# Fitting a helical minibinder to a DUF4440 domain

A histidine, with a second one two positions along the same strand, stands among the valines and threonines of our binding site. The target is a DUF4440 domain-containing protein from Myxococcota, and a 67-residue minibinder lays two helices across its strands.

Target sequence: MACGFTGQDRRAVEGVLREQAAAWNHGDLEGFLRAYEPSEALVFTSGGAIRRGYAAARARYLERYGARGAETMGHLEFEIVDVRGLSRDVAVVLGRWRLTQTEAAGAGVFTLVFRRDARGWSIVHDHTSVDKSGPTPAPSADDDVAKTDGHGQSP

Starting binder: NSEEDYERFLRSMLQALENQQILRDEYRQSSGSDAEIIYEALQAIEAYIERLIEEYEEKLAAALARQ

Backbone model:
Amino acid sequence: MACGFTGQDRRAVEGVLREQAAAWNHGDLEGFLRAYEPSEALVFTSGGAIRRGYAAARARYLERYGARGAETMGHLEFEIVDVRGLSRDVAVVLGRWRLTQTEAAGAGVFTLVFRRDARGWSIVHDHTSVDKSGPTPAPSADDDVAKTDGHGQSP
Amino acid sequence: NSEEDYERFLRSMLQALENQQILRDEYRQSSGSDAEIIYEALQAIEAYIERLIEEYEEKLAAALARQ
Repeated sequence: MACGFTGQDRRAVEGVLREQAAAWNHGDLEGFLRAYEPSEALVFTSGGAIRRGYAAARARYLERYGARGAETMGHLEFEIVDVRGLSRDVAVVLGRWRLTQTEAAGAGVFTLVFRRDARGWSIVHDHTSVDKSGPTPAPSADDDVAKTDGHGQSP
Repeated sequence: NSEEDYERFLRSMLQALENQQILRDEYRQSSGSDAEIIYEALQAIEAYIERLIEEYEEKLAAALARQ
């Protein structure tokens, strides 16, 4: 239970997410990406696909959003449901995301693993899912990849 | 109950993340066929972490739908 994860650490982790959403909402894709660990150790998953490496994540985000501004990226909001320290340098965050004002609009849940190093807290594993709409899955369920832009890459 | 499920999830995640770190450290020191074996183990633990998260999120979604 006690693991050296403090209230200050919790606020720092929450701050990373707050800054990430703010960057997205200002069309600052590089600022959004700064929340992620810049290494080959980064794992990012969405829609059942597992992807590795910061360079791959950045490339996909730039391909999809890099030529557009805040108007096409939409408005991103997070609701943090729980933050738990696993050690003084590792935490897990459970939350909800909502993206509006864009063709890629959607909502869902995320689970993030954070690690702390000399530079601060960053995301090392990002699992993001999409809430299904309606009582019956639409044929576009195969296209959910394009709609799963919460914290993660759109597949 | 949901609290017990969450505590089990956290314990399992901690163990998986510790094992992942050990394997990553070993991968950095490895080469050739040893590196290939360790890399496959890293892929397996990543898939396991994914399953832990998915199972926990499904339970959370079900609980929230009952509210």

None of these binders has been made or assayed, so all structures and outcomes here are computed. In each round, a script mutates the current lead, the best design so far, and the variant is compared with it. Mutations are always in the binder.

## Round 1: R24→G and E57→R

Problem: On helix 1, R24 hydrogen-bonds to the backbone of target A41, near the like charge of target R115. On helix 2, E57 rests on target V109 and hydrogen-bonds to target T111 and H127. What do R24→G and E57→R do together?

Solution: The pair is predicted to diminish binding sharply, leaving no reliable pose. Glycine can destabilize a helix, and arginine reverses the charge at 57, so either could be responsible.

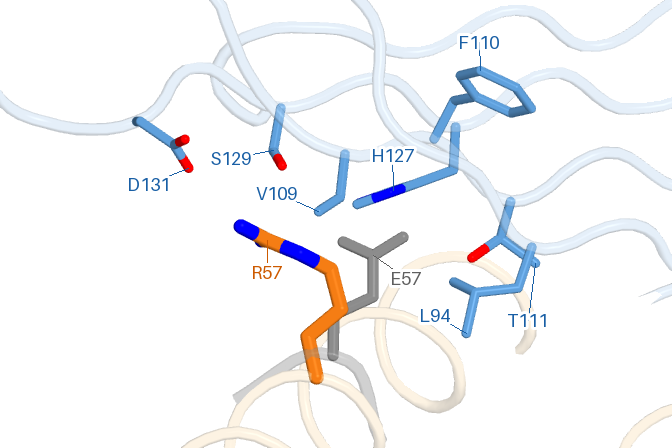
E57→R overlaid on the lead's pose near target V109, T111 and H127, with the old side chain gray, the new one orange and target residues blue. These views use one predicted model apiece and draw its polar contacts as dashes; the text goes by what most predictions agree on, which may be fewer bonds.

## Round 2: E3→Q and I53→V

Problem: E3, early in helix 1, grazes target R84, while I53 in helix 2 packs against target T111 and H127. How do E3→Q and I53→V fare?

Solution: The predicted loss is large, and the binder's placement becomes uncertain. Valine is shorter and less comfortable in a helix, which may loosen the packing, though the lost charge at 3 could also matter.

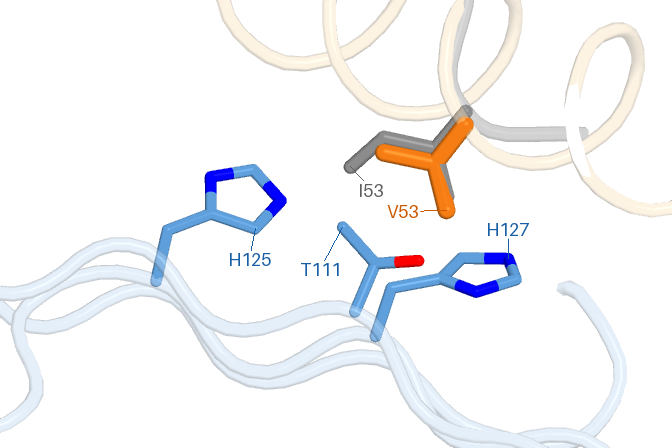
I53→V overlaid on the lead's pose, with target T111, H125 and H127.

## Round 3: Y39→R and I49→S

Problem: In helix 2, Y39 lightly brushes target R52, and I49 leans on target H125. What follows from Y39→R and I49→S?

Solution: The calculation strongly disfavors them and finds no dependable complex. Serine probably covers the histidine poorly, and the new arginine may repel target R52.

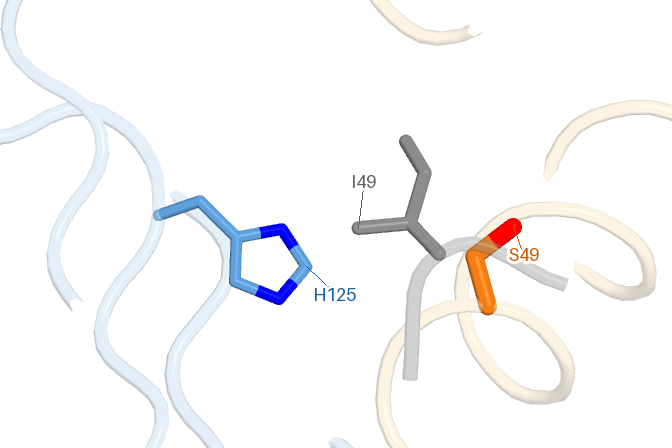
I49→S overlaid on the lead's pose, with target H125.

## Round 4: E57→Y

Problem: E57 makes hydrogen bonds to target H127 and to both the side chain and backbone of target T111. What does E57→Y do alone?

Solution: It brings a large predicted loss, with no trustworthy pose. A rigid ring with one hydroxyl probably cannot reproduce the bonding of a flexible carboxylate.

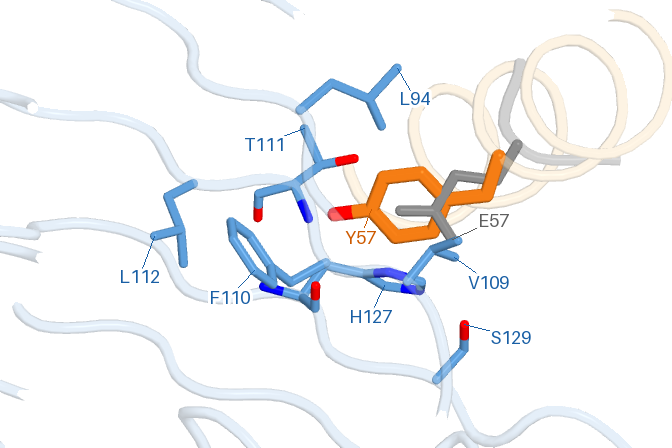
E57→Y overlaid on the lead's pose, with target V109, T111, H127 and S129.

## Round 5: L14→E and E57→R

Problem: L14 in helix 1 lies against target L86, and E57 bonds to target T111 and H127. How does L14→E combine with E57→R?

Solution: Predicted binding falls steeply, and the binder finds no clear position. Every replacement of E57 so far has gone this way, which casts suspicion on that mutation without clearing L14→E.

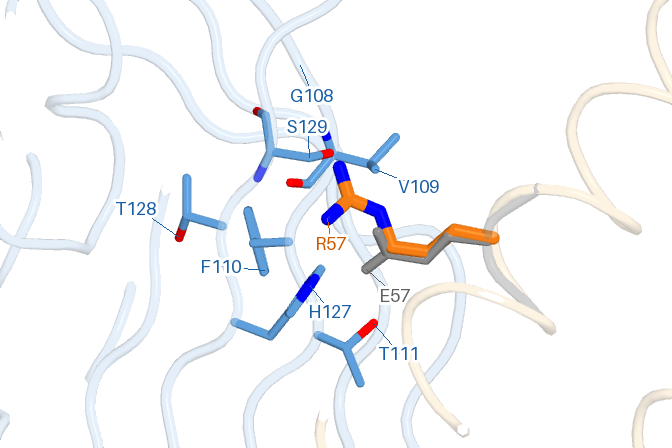
E57→R overlaid on the lead's pose, with target V109, T111 and H127.

## Round 6: E57→D and L64→Y

Problem: Beyond E57 and its hydrogen bonds, L64 meets target R96 near the end of helix 2. What is the effect of E57→D with L64→Y?

Solution: The pair is disfavored by the calculation. D57 only skims target V109, T111, H127 and S129, and Y64 hardly reaches target R96. Binder L60 also leaves target L94, although helix 1 picks up new polar contacts. Aspartate keeps the charge but seems too short for glutamate's job; tyrosine may share the blame.

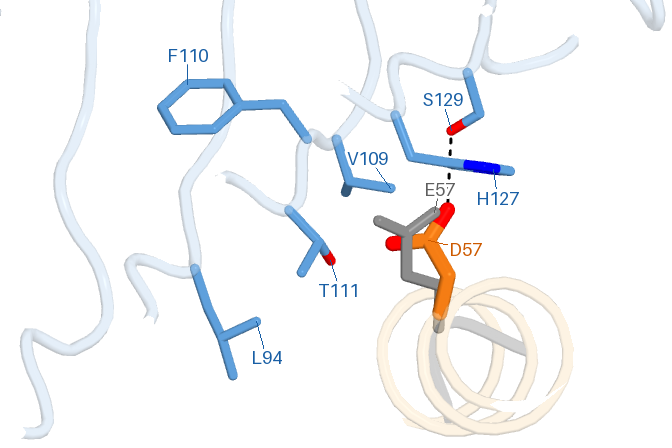
E57→D with target V109, T111, H127 and S129.

## Round 7: L14→R

Problem: L14 makes a hydrophobic contact with target L86, which sits in a strand. Where does L14→R take the design?

Solution: It is predicted to boost binding greatly and becomes the current lead. R14 still packs against target L86 and adds a hydrogen bond to its backbone. Binder Q20, Q21 and the backbone of L17 now bond to target R115, while a little packing is lost elsewhere. Arginine's long stem plausibly stands in for leucine, leaving its tip free for polar work.

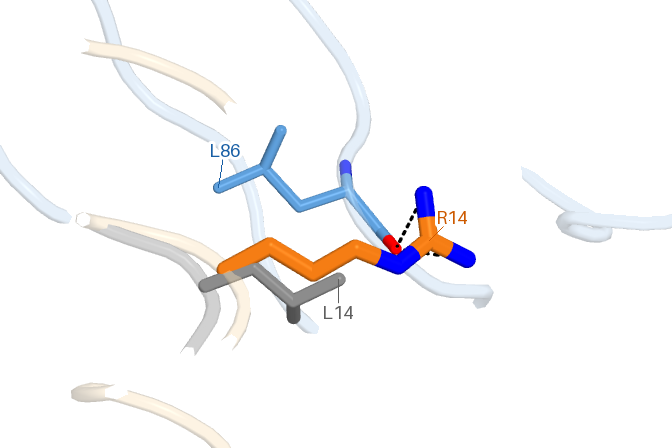
L14→R with target L86.

## Round 8: F9→Y and L17→E

Problem: In helix 1, F9 has only glancing contact with target T111, while L17 nestles against target V90 and V113. What comes of F9→Y and L17→E?

Solution: A large predicted loss follows, without a credible pose. Burying a carboxylate against valines is likely costly, but the hydroxyl at 9 may contribute too.

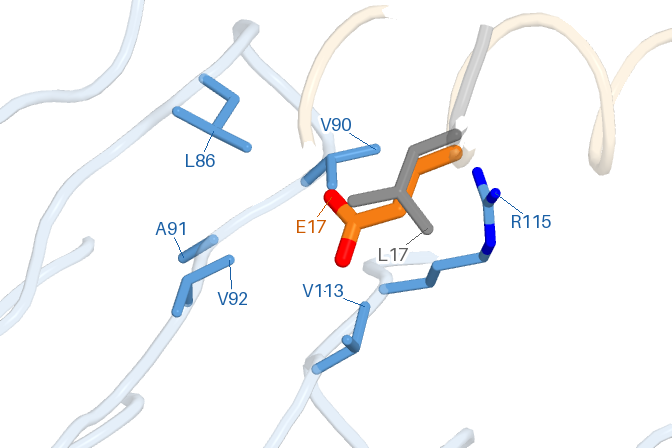
L17→E overlaid on the lead's pose, with target V90, V113 and R115.

## Round 9: F9→Q and E46→Y

Problem: F9 is at the fringe of target T111. In helix 2, E46 touches target V43 and forms a salt bridge with target R52. How do F9→Q and E46→Y compare?

Solution: Both together are heavily disfavored by the calculation, which cannot place the binder reliably. Tyrosine may be too bulky at 46, or losing phenylalanine may unsettle the binder's own fold.

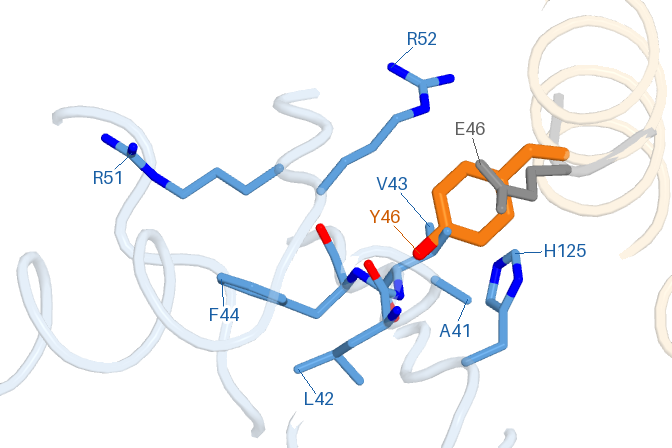
E46→Y overlaid on the lead's pose, with target V43, R52 and H125.

## Round 10: L17→F

Problem: L17 covers target V90 and V113, and its backbone bonds to target R115. What does L17→F change?

Solution: This mutation is predicted to diminish binding substantially. F17 keeps the valines and reaches target L86, but binder Q21 loses its bond to target R115, and binder R24 its salt bridge to target E37. The larger ring may push helix 1 away from these polar partners.

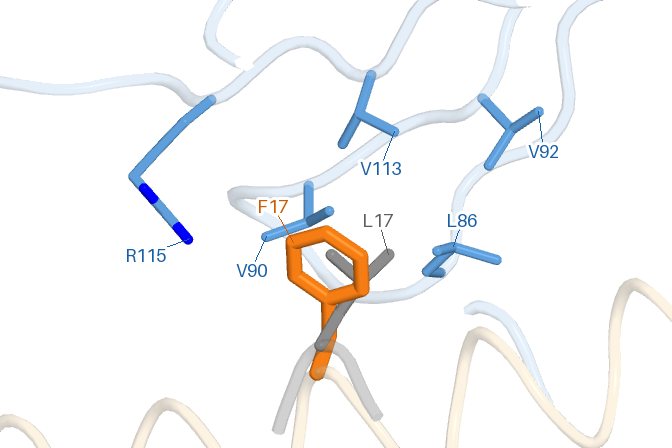
L17→F with target L86, V90, V113 and R115.

## Round 11: L17→R and E46→G

Problem: L17 sits on the target's valine patch, and E46 pairs with target R52. What happens with L17→R and E46→G?

Solution: The predicted loss is severe, and no convincing pose emerges. Arginine brings charge to a nonpolar patch beside target R115, while glycine removes a side chain and may weaken helix 2. Their effects cannot be separated.

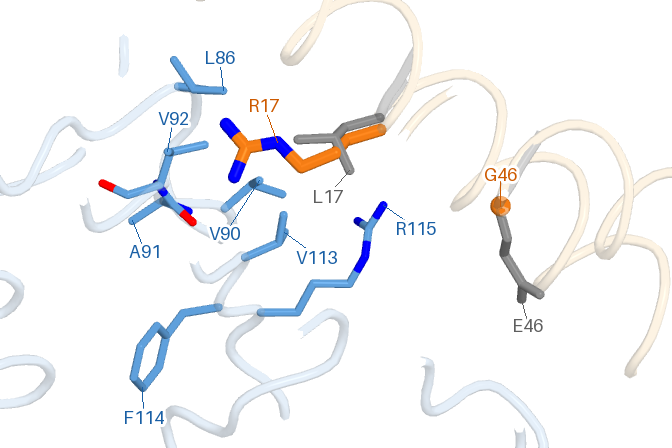
L17→R and E46→G overlaid on the lead's pose, with target V90, V113 and R115.

## Round 12: M13→A and I49→A

Problem: M13 in helix 1 lightly touches target L86, V92 and V113, and I49 rests on target H125. How does the binder respond to M13→A and I49→A?

Solution: Modelled binding drops sharply, and the pose is unresolved. Alanine suits helices, so lost hydrophobic bulk at one or both positions is the likelier cause.

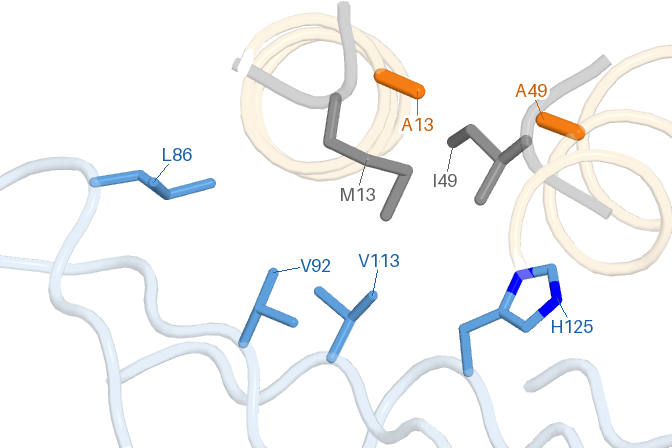
M13→A and I49→A overlaid on the lead's pose, with target L86, V92, V113 and H125.

## Round 13: M13→Y and R24→H

Problem: M13 borders the target's hydrophobic patch, and R24 now forms a salt bridge with target E37, close to target R115. What do M13→Y and R24→H bring?

Solution: They bring a large predicted loss and no settled complex. Histidine, shorter and mostly neutral, is unlikely to keep the bridge, and tyrosine may fit poorly in methionine's space.

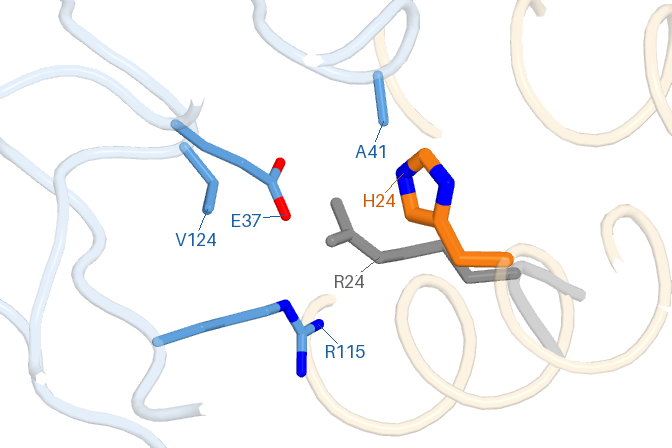
R24→H overlaid on the lead's pose, with target E37, A41, R115 and V124.

## Round 14: F9→Y and Y56→W

Problem: F9 grazes target T111, and Y56 in helix 2 is just within reach of target L94. What is the result of F9→Y with Y56→W?

Solution: The calculation disfavors the pair by a wide margin. Both new rings make only faint contact, and the binder shifts. Binder L17 and Q20 lose their bonds to target R115, and binder R24 parts from target E37. The added bulk may alter how the helices sit.

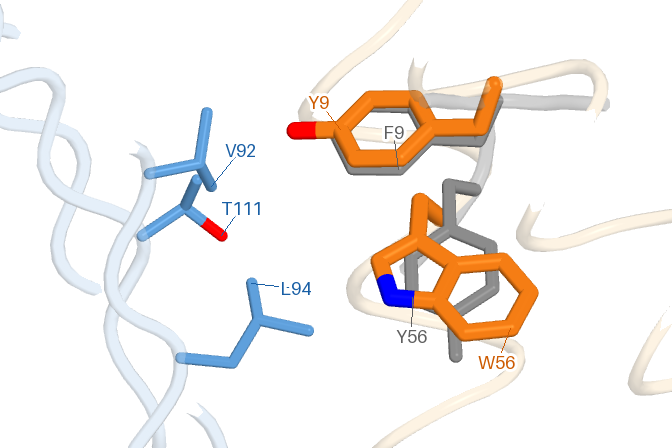
F9→Y and Y56→W with target V92, L94 and T111.

## Round 15: E46→D

Problem: E46 packs against target V43 and reaches target R52 with its charge. What does E46→D do?

Solution: It yields a predicted gain and joins R14 in the current lead. D46 stays on target V43 but gives up the salt bridge. A compact side chain may fit better here, though the contacts do not explain the gain.

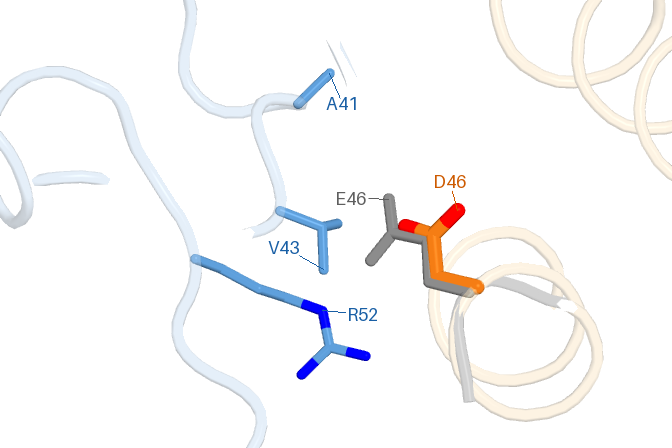
E46→D with target A41, V43 and R52.

## Round 16: Q43→F and E50→A

Problem: In helix 2, Q43 lies against target R52 and bonds to it through the backbone. E50 touches target I50 and hydrogen-bonds to target H125 and H127. How do Q43→F and E50→A fare?

Solution: The pair is predicted to boost binding, and both mutations enter the current lead. F43 packs against target I50 and R52, and A50 against target T45. Binder Y39 gains a bond to the backbone of target E40, while binder E57 loses one to target T111. Nonpolar packing may outweigh hydrogen bonds that require stripping water from a glutamate, but neither mutation can be credited alone.

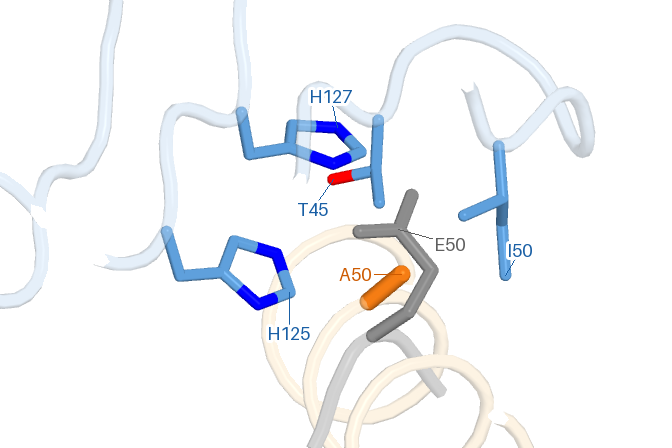
E50→A with target T45, I50, H125 and H127.

## Round 17: R24→E

Problem: R24 bridges to target E37 and packs against target V124 and the like-charged R115. What does R24→E do to this arrangement?

Solution: The reversal is predicted to diminish binding. E24 touches target A41 and pairs with target R52, as does binder D46. However, binder L17 slips off target V90, and binder Y39 leaves target E40. The new charge pairs appear to come at the expense of the overall fit.

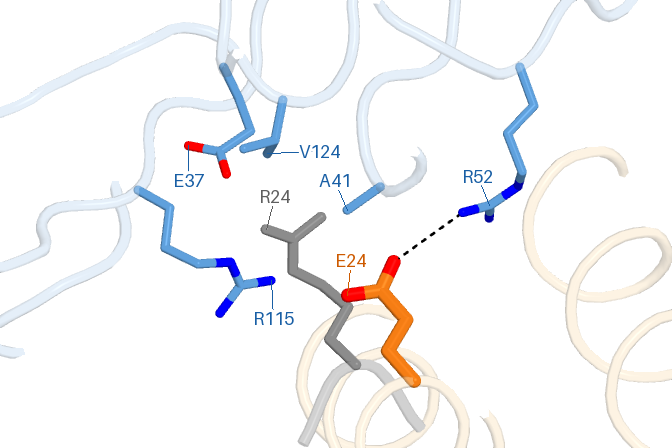
R24→E with target E37, A41, R52, R115 and V124.

## Round 18: Y6→P

Problem: Near the start of helix 1, Y6 packs against target D82 and hydrogen-bonds to it. What follows from Y6→P?

Solution: The predicted loss is large. P6 has no lasting contact with the target, and the distant salt bridge from binder E40 to target R52 disappears. Proline lacks tyrosine's ring and hydroxyl and may also distort the helix.

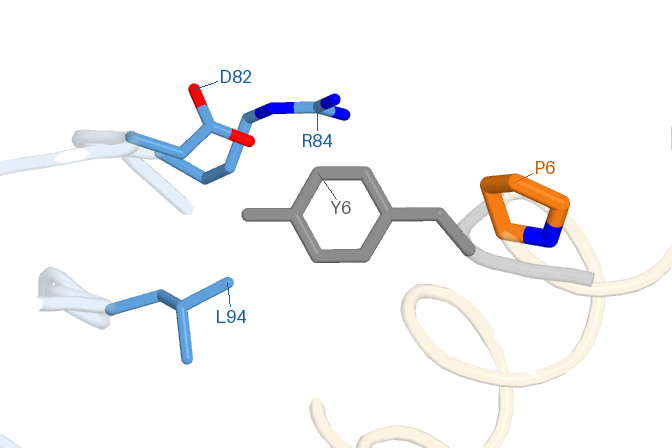
Y6→P with target D82, R84 and L94.

## What this target wants

The best design is the lead from round 16, carrying L14→R, Q43→F, E46→D and E50→A. Its interface is modelled with confidence, and its predicted binding is far better than that of the starting design.

Final binder: NSEEDYERFLRSMRQALENQQILRDEYRQSSGSDAEIIYEALFAIDAYIARLIEEYEEKLAAALARQ

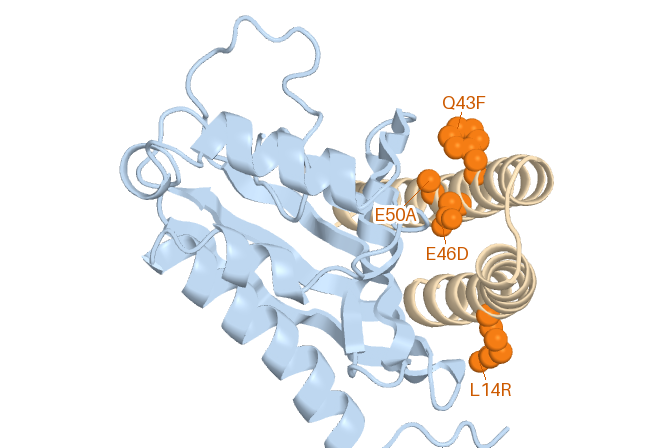
The whole final complex, with the target pale blue, the binder pale orange and side chains that differ from the start as orange spheres.

On helix 1, the predictions favor tyrosine at 6 for target D82, arginine at 14 over target L86, and leucine at 17 on target V90 and V113. Binder Q20 and Q21 supply hydrogen bonds to target R115, and arginine at 24 pairs with target E37 despite the positive charge nearby.

On helix 2, they favor a short acid at 46, which in the final model touches target V43 and bonds to target H125. Phenylalanine at 43 and alanine at 50 are favored as a pair, covering target I50, R52 and T45. Isoleucines at 49 and 53 pack against the target's histidines, though they were only changed alongside other residues. Glutamate remains preferred at 57, where it ends up bonded to target S129.

The predictions argue against proline at 6, an aromatic ring at 17 or 57, and an acid at 24. Less directly, they warn against charge at 17, smaller side chains at 49 and 53, and changes to lightly touching F9 and M13. Overall, they favor close-fitting nonpolar side chains over the strands, with polar groups that reach their partners without shifting the helices.